The starting design is an 85-residue, three-helix minibinder directed at an AraC family transcriptional regulator from Acinetobacter baumannii.

Target sequence: MQNDLDLLYRKSKSYVWGNSNLSDVLNQPLSLAYCSLIFIKQGSADINILFKNYHLKSGDFLFLSEDSLAILQKRSADFSCDYCIFNRDFAAEVASVLPNSLFTYLHLFPHFSPEMSYQSLIKTWINQTTFILQSTSEYQRILLCNHLQNFFLVLSETVNREKLLSKNEYSRKEKICWKFWEMISLHCKENRDV

Starting design: DDDDDAALREAARLLARAIQFLRRSGFPGFSPRRIARVAFQAFIQVIFENDDDDDDLERIAERLARRVIRAFESGDFEAVFFDDD

The two are predicted to dock like this:
């Protein structure tokens, strides 16, 4: 996984698809300069995200936005995953057609244990991702962007079914959160921290 | 002032813990952008776990945002995230 991070930092690639046992990132912040979509193939793991603990098992997946404070604390000896990591610019392309309510939800609930009917769909999605990224197609970037957009749109339907807050209460709290982000991001001087 | 806002204090404490963790990890760059994203995540978590009414939540959002902005302007992030202990 670390070599793929180097490719993103050098801007040689906007996205990387790989597989790992994550031993090279154990007890280190996982998603500080990129977005991560992680699919658990085998075994189990424990991850801490902003001081909340999550137990990951086979068939689960995890989405971490850029600069999530996520640390993999433990993994079983047989642990394995597939991952898609992508930079801010590519994440913005993917997000361009997605509802803002999805991203607020993903900050609250980054871990998913999908129902059996969705597990087989996700396996098919993973196989198609592998096919896209092994191709030499000039359309690879567009194909992956569309493929991720489809994944997140389907996830948005699942999110709409799940939570206890009324739509109005969720929408109101979400609006307050995005107002907070607008206020602090206007004063952000990203070009000056080097 | 004596507020008041347990939610504001909880968000500030969570952000302070995150900043302390990043310092101990030796990560390059307490970039303003990284701190802003961690503050956003902390705020989302606190707001959705809180059942105060919406006017109180908007006031909490404005007060925390002003604290974060002062931290960016002063460079003293610990001053923003120490509450009244």
């Amino acid at each position: 996984m670390q070599n793929d991070l180097d490719l993103l930092y050098r801007k040689s690639k906007s996205y990387v698809w790989g597989n790992s046992n994550l031993s090279d990132v154990l007890n280190q912040p996982l998603s500080l300069a990129y977005c991560s979509l992680i699919f658990i193939k085998q075994g189990s793991a424990d991850i801490n995200i902003l001081f909340k603990n999550y137990h990951l098992k086979s068939g689960d997946f995890l989405f971490l936005s850029e600069d999530s404070l996520a640390i993999l604390q433990k993994r079983s000896a047989d642990f394995s995953c597939d991952y898609c990591i992508f930079n801010r610019d590519f994440a913005a392309e993917v997000a361009s057609v997605l509802p803002n309510s999805l991203f607020t939800y993903l900050h609250l609930f980054p871990h998913f244990s999908p129902e059996m009917s969705y597990q087989s769909l996700i396996k098919t999605w993973i196989n198609q991702t592998t096919f896209i990224l092994q191709s030499t197609s000039e359309y690879q970037r567009i194909l992956l962007c569309n493929h991720l957009q489809n994944f997140f749109l389907v996830l948005s339907e699942t999110v709409n079914r799940e939570k206890l807050l009324s739509k109005n209460e969720y929408s109101r709290k979400e609006k307050i959160c995005w107002k907070f982000w607008e206020m602090i991001s206007l004063h952000c001087k990203e070009n000056r921290d080097v | 002032d004596d507020d008041d806002d347990a939610a504001l204090r909880e968000a500030a404490r969570l952000l302070a813990r995150a900043i302390q963790f990043l310092r101990r990890s030796g990560f390059p760059g307490f970039s303003p952008r990284r701190i802003a994203r961690v503050a956003f995540q902390a705020f989302i978590q606190v707001i959705f776990e809180n059942d105060d009414d919406d006017d109180d939540l908007e006031r909490i959002a404005e007060r925390l945002a002003r604290r974060v902005i002062r931290a960016f302007e002063s460079g003293d992030f610990e001053a923003v995230f120490f509450d009244d202990d």

The binder's second helix supplies most of the interface. Its Phe40, Phe43, Ile44 and Phe48 lie against a largely hydrophobic target surface that includes Leu108, Cys177, Phe180 and Trp181. The first helix covers target Phe51, Leu69 and Ile71, and the third follows the target from Arg172 to His187. All structures and binding outcomes here are computed predictions, not measurements.

The first mutant carries p.Ser25Phe and p.Ile69Leu, and its predicted affinity improves. In the first helix, Ser25 only grazes target Pro29, whereas Phe25 rests against both Pro29 and Ile71. The binder's residue 69, in the third helix, contacts target His187 either way. Elsewhere, binder Arg37 trades a salt bridge with target Glu66 for hydrogen bonds to Ser65 and the Glu66 backbone. Added nonpolar contact may help, but neither replacement is isolated. Both are carried forward.

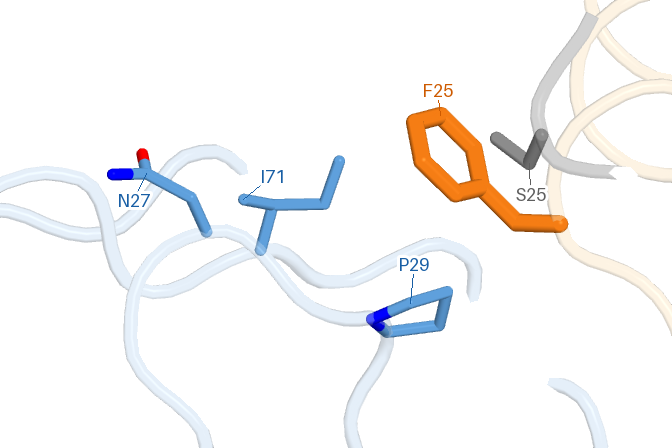
Replacement p.Ser25Phe near target Asn27, Pro29 and Ile71, with the old side chain gray, the new one orange and target residues blue. Each close-up shows one of several predicted models, with close polar atoms joined by dashes; the text follows the consensus of the predictions, so the two can differ.

After p.Phe21Thr and p.Phe25His, modelled binding is about the same as for the best design so far, which stands. Phe21 spans target Pro29, Phe51, Leu69 and Ile71, while the smaller Thr21 reaches only Leu69. His25 retains its predecessor's contacts. This first-helix patch apparently tolerates less hydrophobic side chains.

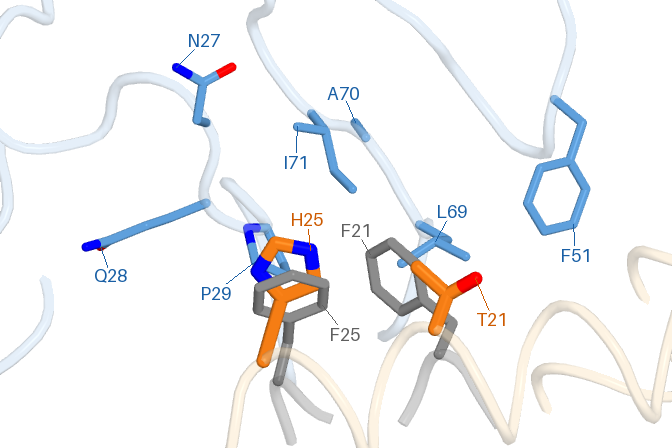
Replacements p.Phe21Thr and p.Phe25His near target Pro29, Phe51, Leu69 and Ile71.

The predicted effect of p.Phe48Met with p.Ala65Thr is strongly detrimental. Phe48 sits among target Thr104, Leu108, Tyr170, Lys173 and Cys177; Met48 loses Thr104 and picks up Glu174. In the third helix, Thr65 keeps alanine's contacts with target Phe180 and Met183. A flexible chain may fill the pocket less well than a ring, although β-branched threonine could also strain its helix.

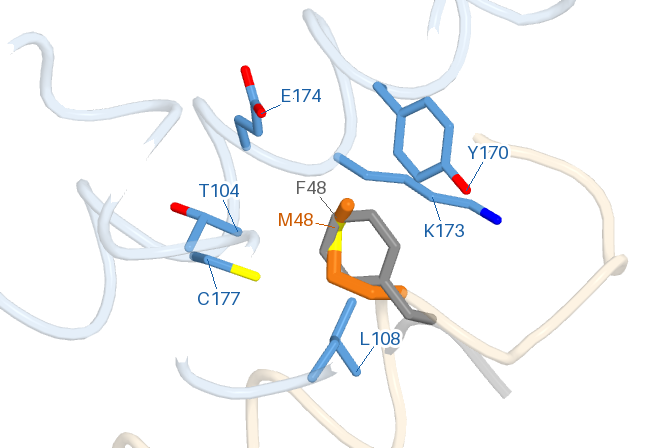
Replacement p.Phe48Met among target Thr104, Leu108, Tyr170, Lys173, Glu174 and Cys177.

The affinity computed for p.Phe27His with p.Ile47Ser roughly equals that of the best design so far, and neither is kept. The loop residue Phe27 touches target Tyr9 and Leu32, but His27 finds no stable partner. Ser47 gives up isoleucine's packing against target Lys173 and Cys177 while preserving the backbone hydrogen bond to Lys173. Both hydrophobic side chains seem dispensable.

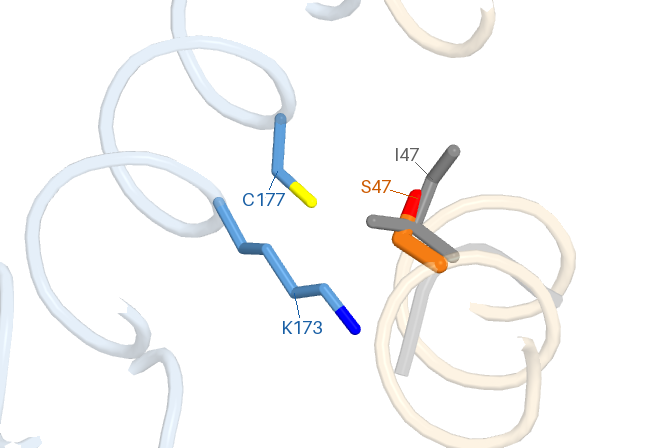
Replacement p.Ile47Ser beside target Lys173 and Cys177.

Combining p.Ala39Glu and p.Phe40Tyr is predicted to destabilize the complex severely. In the second helix, Ala39 fits against target Phe180, whereas Glu39 only brushes Phe180 and Ile184. Tyr40 keeps phenylalanine's contacts with target Cys177 and Trp181 but loses Trp178. Each replacement brings a polar group to a nonpolar surface, plausibly at a cost in desolvation.

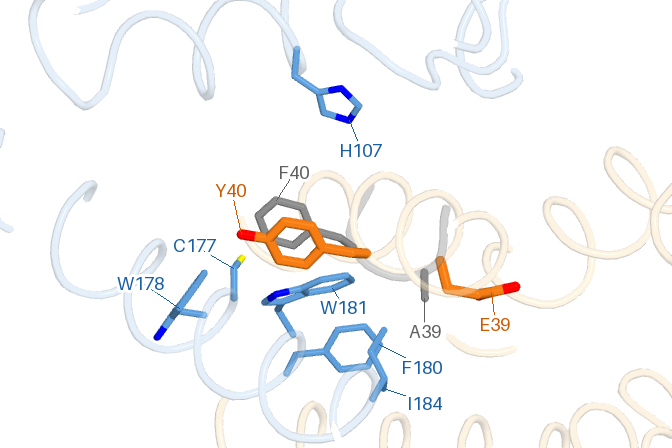
Replacements p.Phe40Tyr and p.Ala39Glu near target Cys177, Trp178, Phe180, Trp181 and Ile184.

With p.Gln45Asp and p.Phe48Val, predicted binding suffers greatly. The mutant cannot be placed reliably on the target, so its contacts are unknown. Gln45 previously lay against target Leu50 and Lys52. Aspartate is shorter and charged, and valine probably leaves much of the Phe48 pocket empty; either could be responsible.

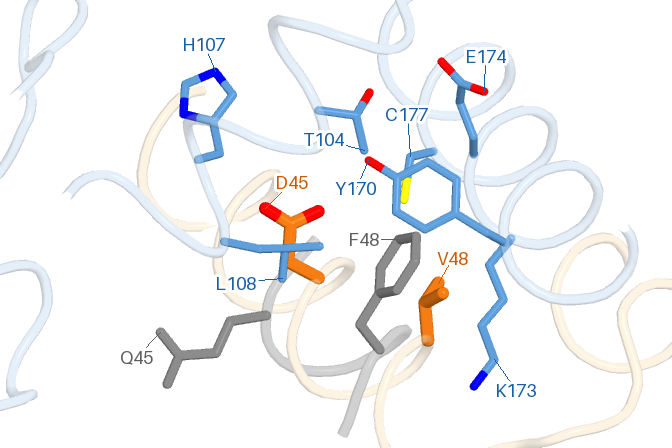
Replacements p.Phe48Val and p.Gln45Asp laid onto the earlier design's pose, with target Thr104, Leu108, Tyr170 and Cys177.

The next mutant pairs p.Phe48Met with p.Leu69Phe, and predicted affinity worsens sharply. Met48 lacks phenylalanine's contacts with target Thr104 and Cys177, despite gaining a backbone hydrogen bond to Lys173. Binder Phe69 still meets target His187. A large loss recurring with a different partner points to position 48, though methionine is not tested alone.

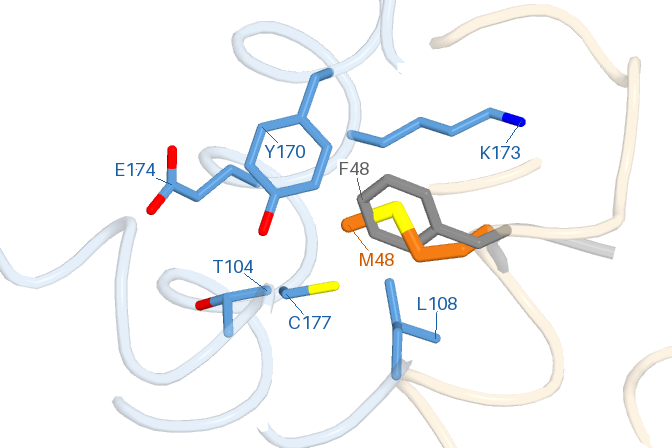
Replacement p.Phe48Met surrounded by target Thr104, Leu108, Tyr170, Lys173 and Cys177.

Modelled binding after p.Arg33Lys and p.Phe72Gln is essentially the same, and both are set aside. Lys33 loses arginine's salt bridge with target Glu66 and remains near the like charge of target Arg88. Gln72 exchanges ring contacts with target His187 and Cys188 for a hydrogen bond to the Ile184 backbone. Binder Arg37 swaps its hydrogen bonds for salt bridges with target Glu66 and Asp67, which may compensate.

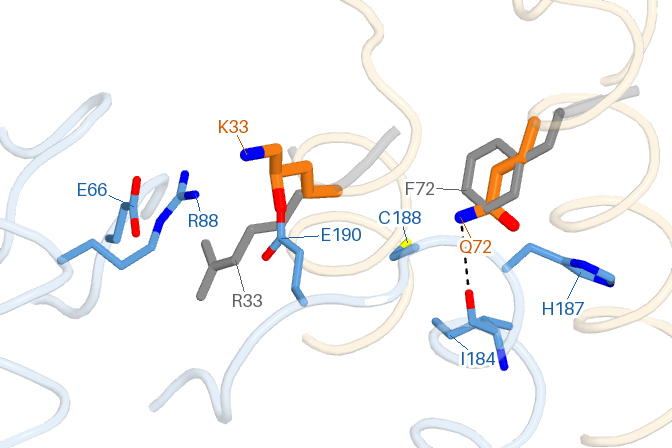
Replacements p.Arg33Lys and p.Phe72Gln near target Glu66, Arg88, Ile184, His187 and Cys188.

For p.Gln41Phe with p.Glu58Trp, the expected effect on affinity is highly detrimental, and no dependable binding arrangement emerges. Gln41 had touched target His107 and hydrogen-bonded to the Asp67 backbone, a bond that a phenyl ring cannot make. Glu58, in the third helix, had rested on target Ile176, where tryptophan may be too bulky.

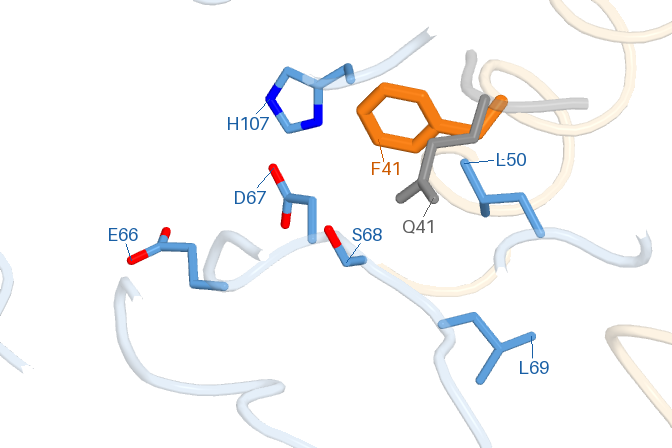
Replacement p.Gln41Phe near target Asp67, Ser68 and His107.

The predicted affinity conferred by p.Ala18Leu and p.Ala61Glu trails far behind that of the best design so far. The mutant's position on the target is uncertain. Ala18 had lightly touched target Phe51 and Leu69, and Ala61 had contacted Phe180. Leucine may crowd the first site, while glutamate would bring charge against an aromatic ring at the second.

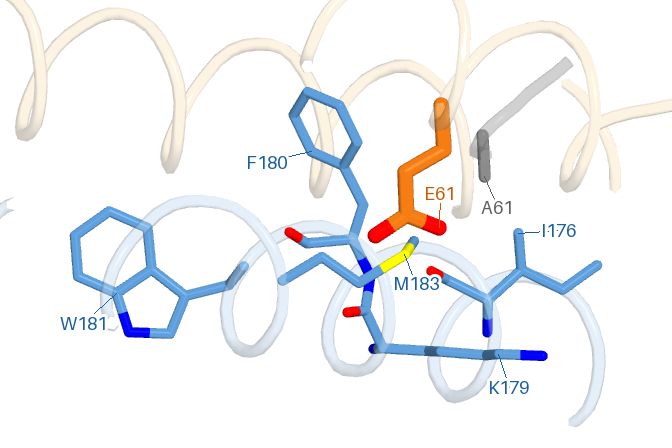
Replacement p.Ala61Glu laid onto the earlier design's pose, near target Ile176, Phe180 and Met183.

Introducing p.Phe25Ser and p.Glu62Gln leaves the modelled complex about as stable, so the best design so far is retained. Ser25 loses the contacts with target Pro29 and Ile71, while Gln62, like glutamate, touches target Met183. This reversion cautions against crediting Phe25 alone for the first mutant's gain.

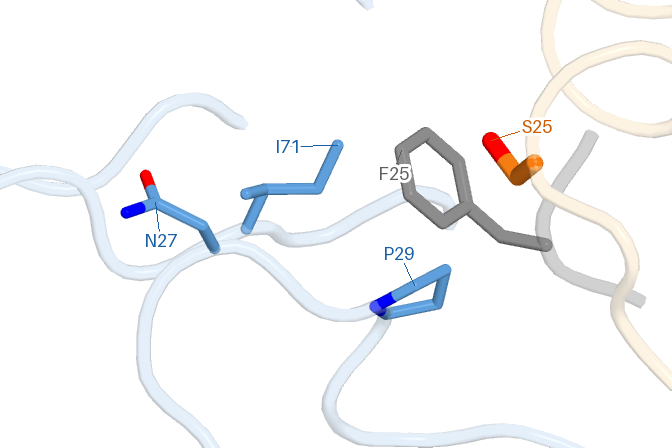
Replacement p.Phe25Ser near target Asn27, Pro29 and Ile71.

With p.Arg37Lys and p.Ala39Gly, computed binding suffers heavily. Arg37 hydrogen-bonds to target Ser65 and the Glu66 backbone and lies against Trp181; Lys37 only skims these residues. Gly39 all but loses contact with target Phe180. Lysine keeps the charge but lacks the broad guanidinium group, and glycine tends to weaken helices, so both may contribute.

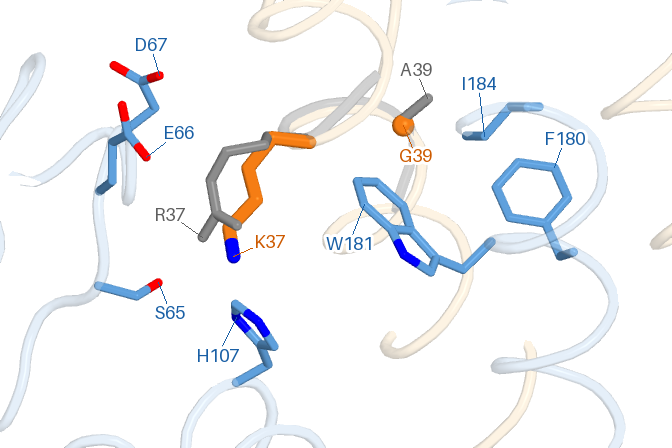
Replacements p.Arg37Lys and p.Ala39Gly near target Ser65, Glu66, Phe180 and Trp181.

For p.Arg17Ser with p.Ile47Glu, predicted affinity worsens markedly, and the complex has no reliable geometry. Arg17 had lain against target Phe51, and Ile47 against Lys173 and Cys177. Because serine was tolerated at position 47, the loss of isoleucine is an unlikely explanation. The new negative charge or the removal of Arg17 is more plausible.

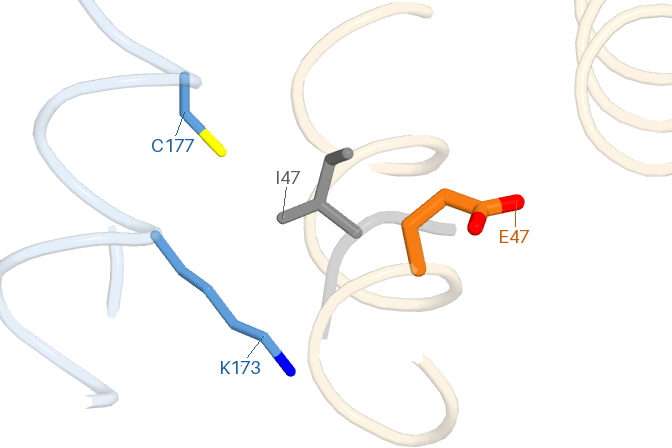
Replacement p.Ile47Glu laid onto the earlier design's pose, beside target Lys173 and Cys177.

Binding after p.Ala18Ser and p.Ala36Phe is predicted to be much weaker, with no trustworthy placement of the binder. Ala36 had nestled against target Trp181 and Ile184, where a phenyl ring probably lacks room. Serine also adds polarity near target Phe51 and Leu69, and its share cannot be separated.

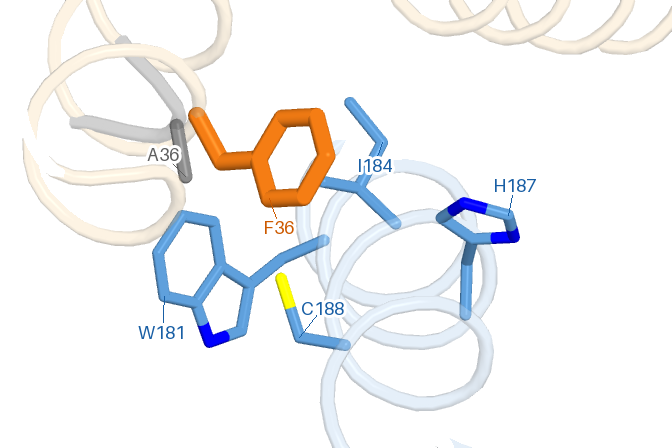
Replacement p.Ala36Phe near target Trp181, Ile184, His187 and Cys188.

The expected effect of p.Ala18Leu with p.Gln45Glu is strongly detrimental, and the binding mode is unresolved. Glutamate might be thought to suit target Lys52, but Gln45 also contacts the nonpolar Leu50. Both Leu18 and an acid at position 45 appeared in earlier large losses, so either remains suspect.

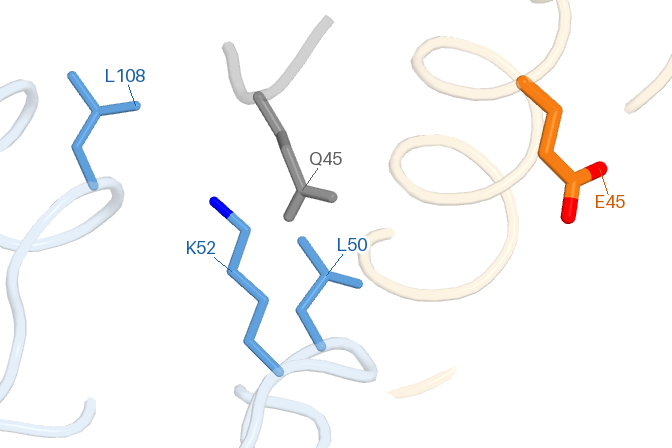
Replacement p.Gln45Glu laid onto the earlier design's pose, near target Leu50, Lys52 and Leu108.

The affinity predicted for p.Ala42Val with p.Glu58Met exceeds that of the best design so far. Residue 42 only grazes target Leu50, before and after. Met58 keeps the contact with target Ile176 and extends to Lys179, and binder Ile44 gains target Thr104. A flexible, nonpolar chain may suit this site better than a carboxylate or the bulkier tryptophan, though valine's contribution is unknown. Both replacements are carried forward.

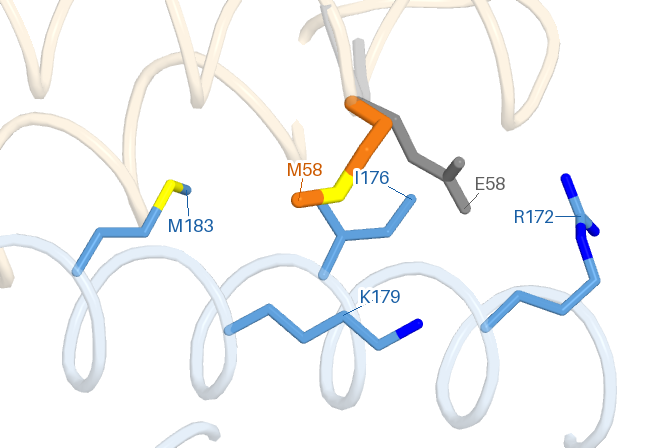
Replacement p.Glu58Met near target Arg172, Ile176, Lys179 and Met183.

On this background, p.Phe21Thr and p.Val38Leu leave predicted stability essentially unchanged and are not adopted. Thr21 keeps target Leu69 but loses Pro29 and Ile71. In the second helix, Val38 contacts target Leu69, whereas Leu38 merely brushes Asp67. New contacts from binder Leu14, Leu22 and Phe25 may offset these losses.

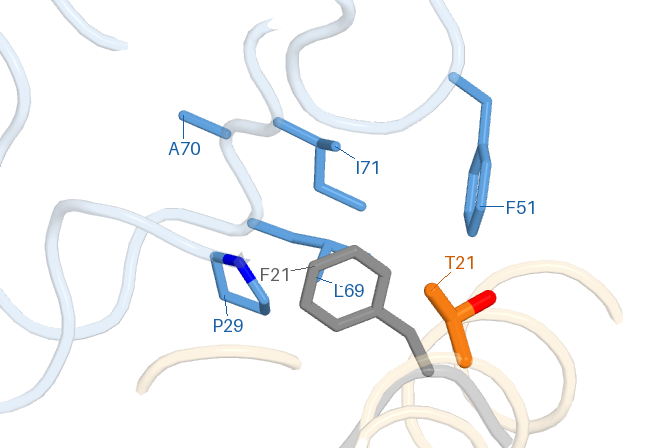
Replacement p.Phe21Thr near target Pro29, Phe51, Leu69 and Ile71.

The best design overall carries p.Ser25Phe, p.Ala42Val, p.Glu58Met and p.Ile69Leu. It has a confidently modelled interface and is predicted to bind far better than the starting design.

Final design: DDDDDAALREAARLLARAIQFLRRFGFPGFSPRRIARVAFQVFIQVIFENDDDDDDLMRIAERLARRVLRAFESGDFEAVFFDDD

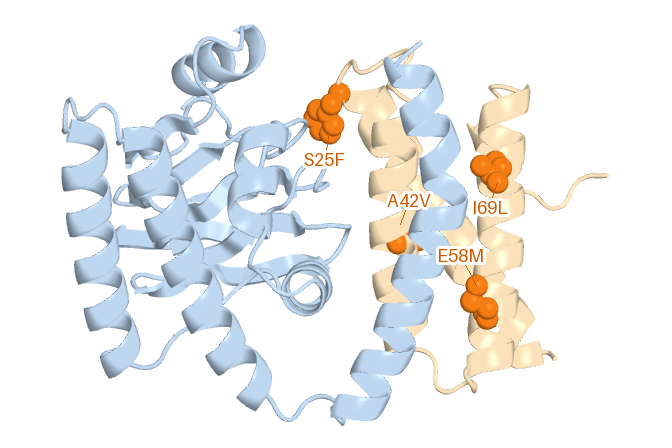
The final complex, with the target pale blue, the binder pale orange and side chains that differ from the start as orange spheres.

Because replacements come in pairs, preferences at single positions are inferences. The predictions favor a hydrophobic second helix, with Phe48 in the target pocket around Thr104, Leu108 and Tyr170, Phe40 against Cys177, Trp178 and Trp181, and Phe43 and Ile44, which were never varied, alongside. They favor alanine at binder positions 36, 39, 61 and 65, facing target Phe180, Trp181, Met183 and Ile184, and possibly at 18. The preferred polar residues are Arg37 and Gln41, which bond to the target's Ser65–Asp67 loop, and a neutral Gln45 beside target Leu50 and Lys52. Methionine at binder position 58, together with Val42, is favored near target Ile176 and Lys179.

Binder positions 21, 25, 27, 33, 38, 62 and 72 appear more permissive. The predictions argue against removing the ring at 48, putting bulky aromatics at 36 or 41, adding polarity at 40, or introducing acids at 39, 45, 47 or 61.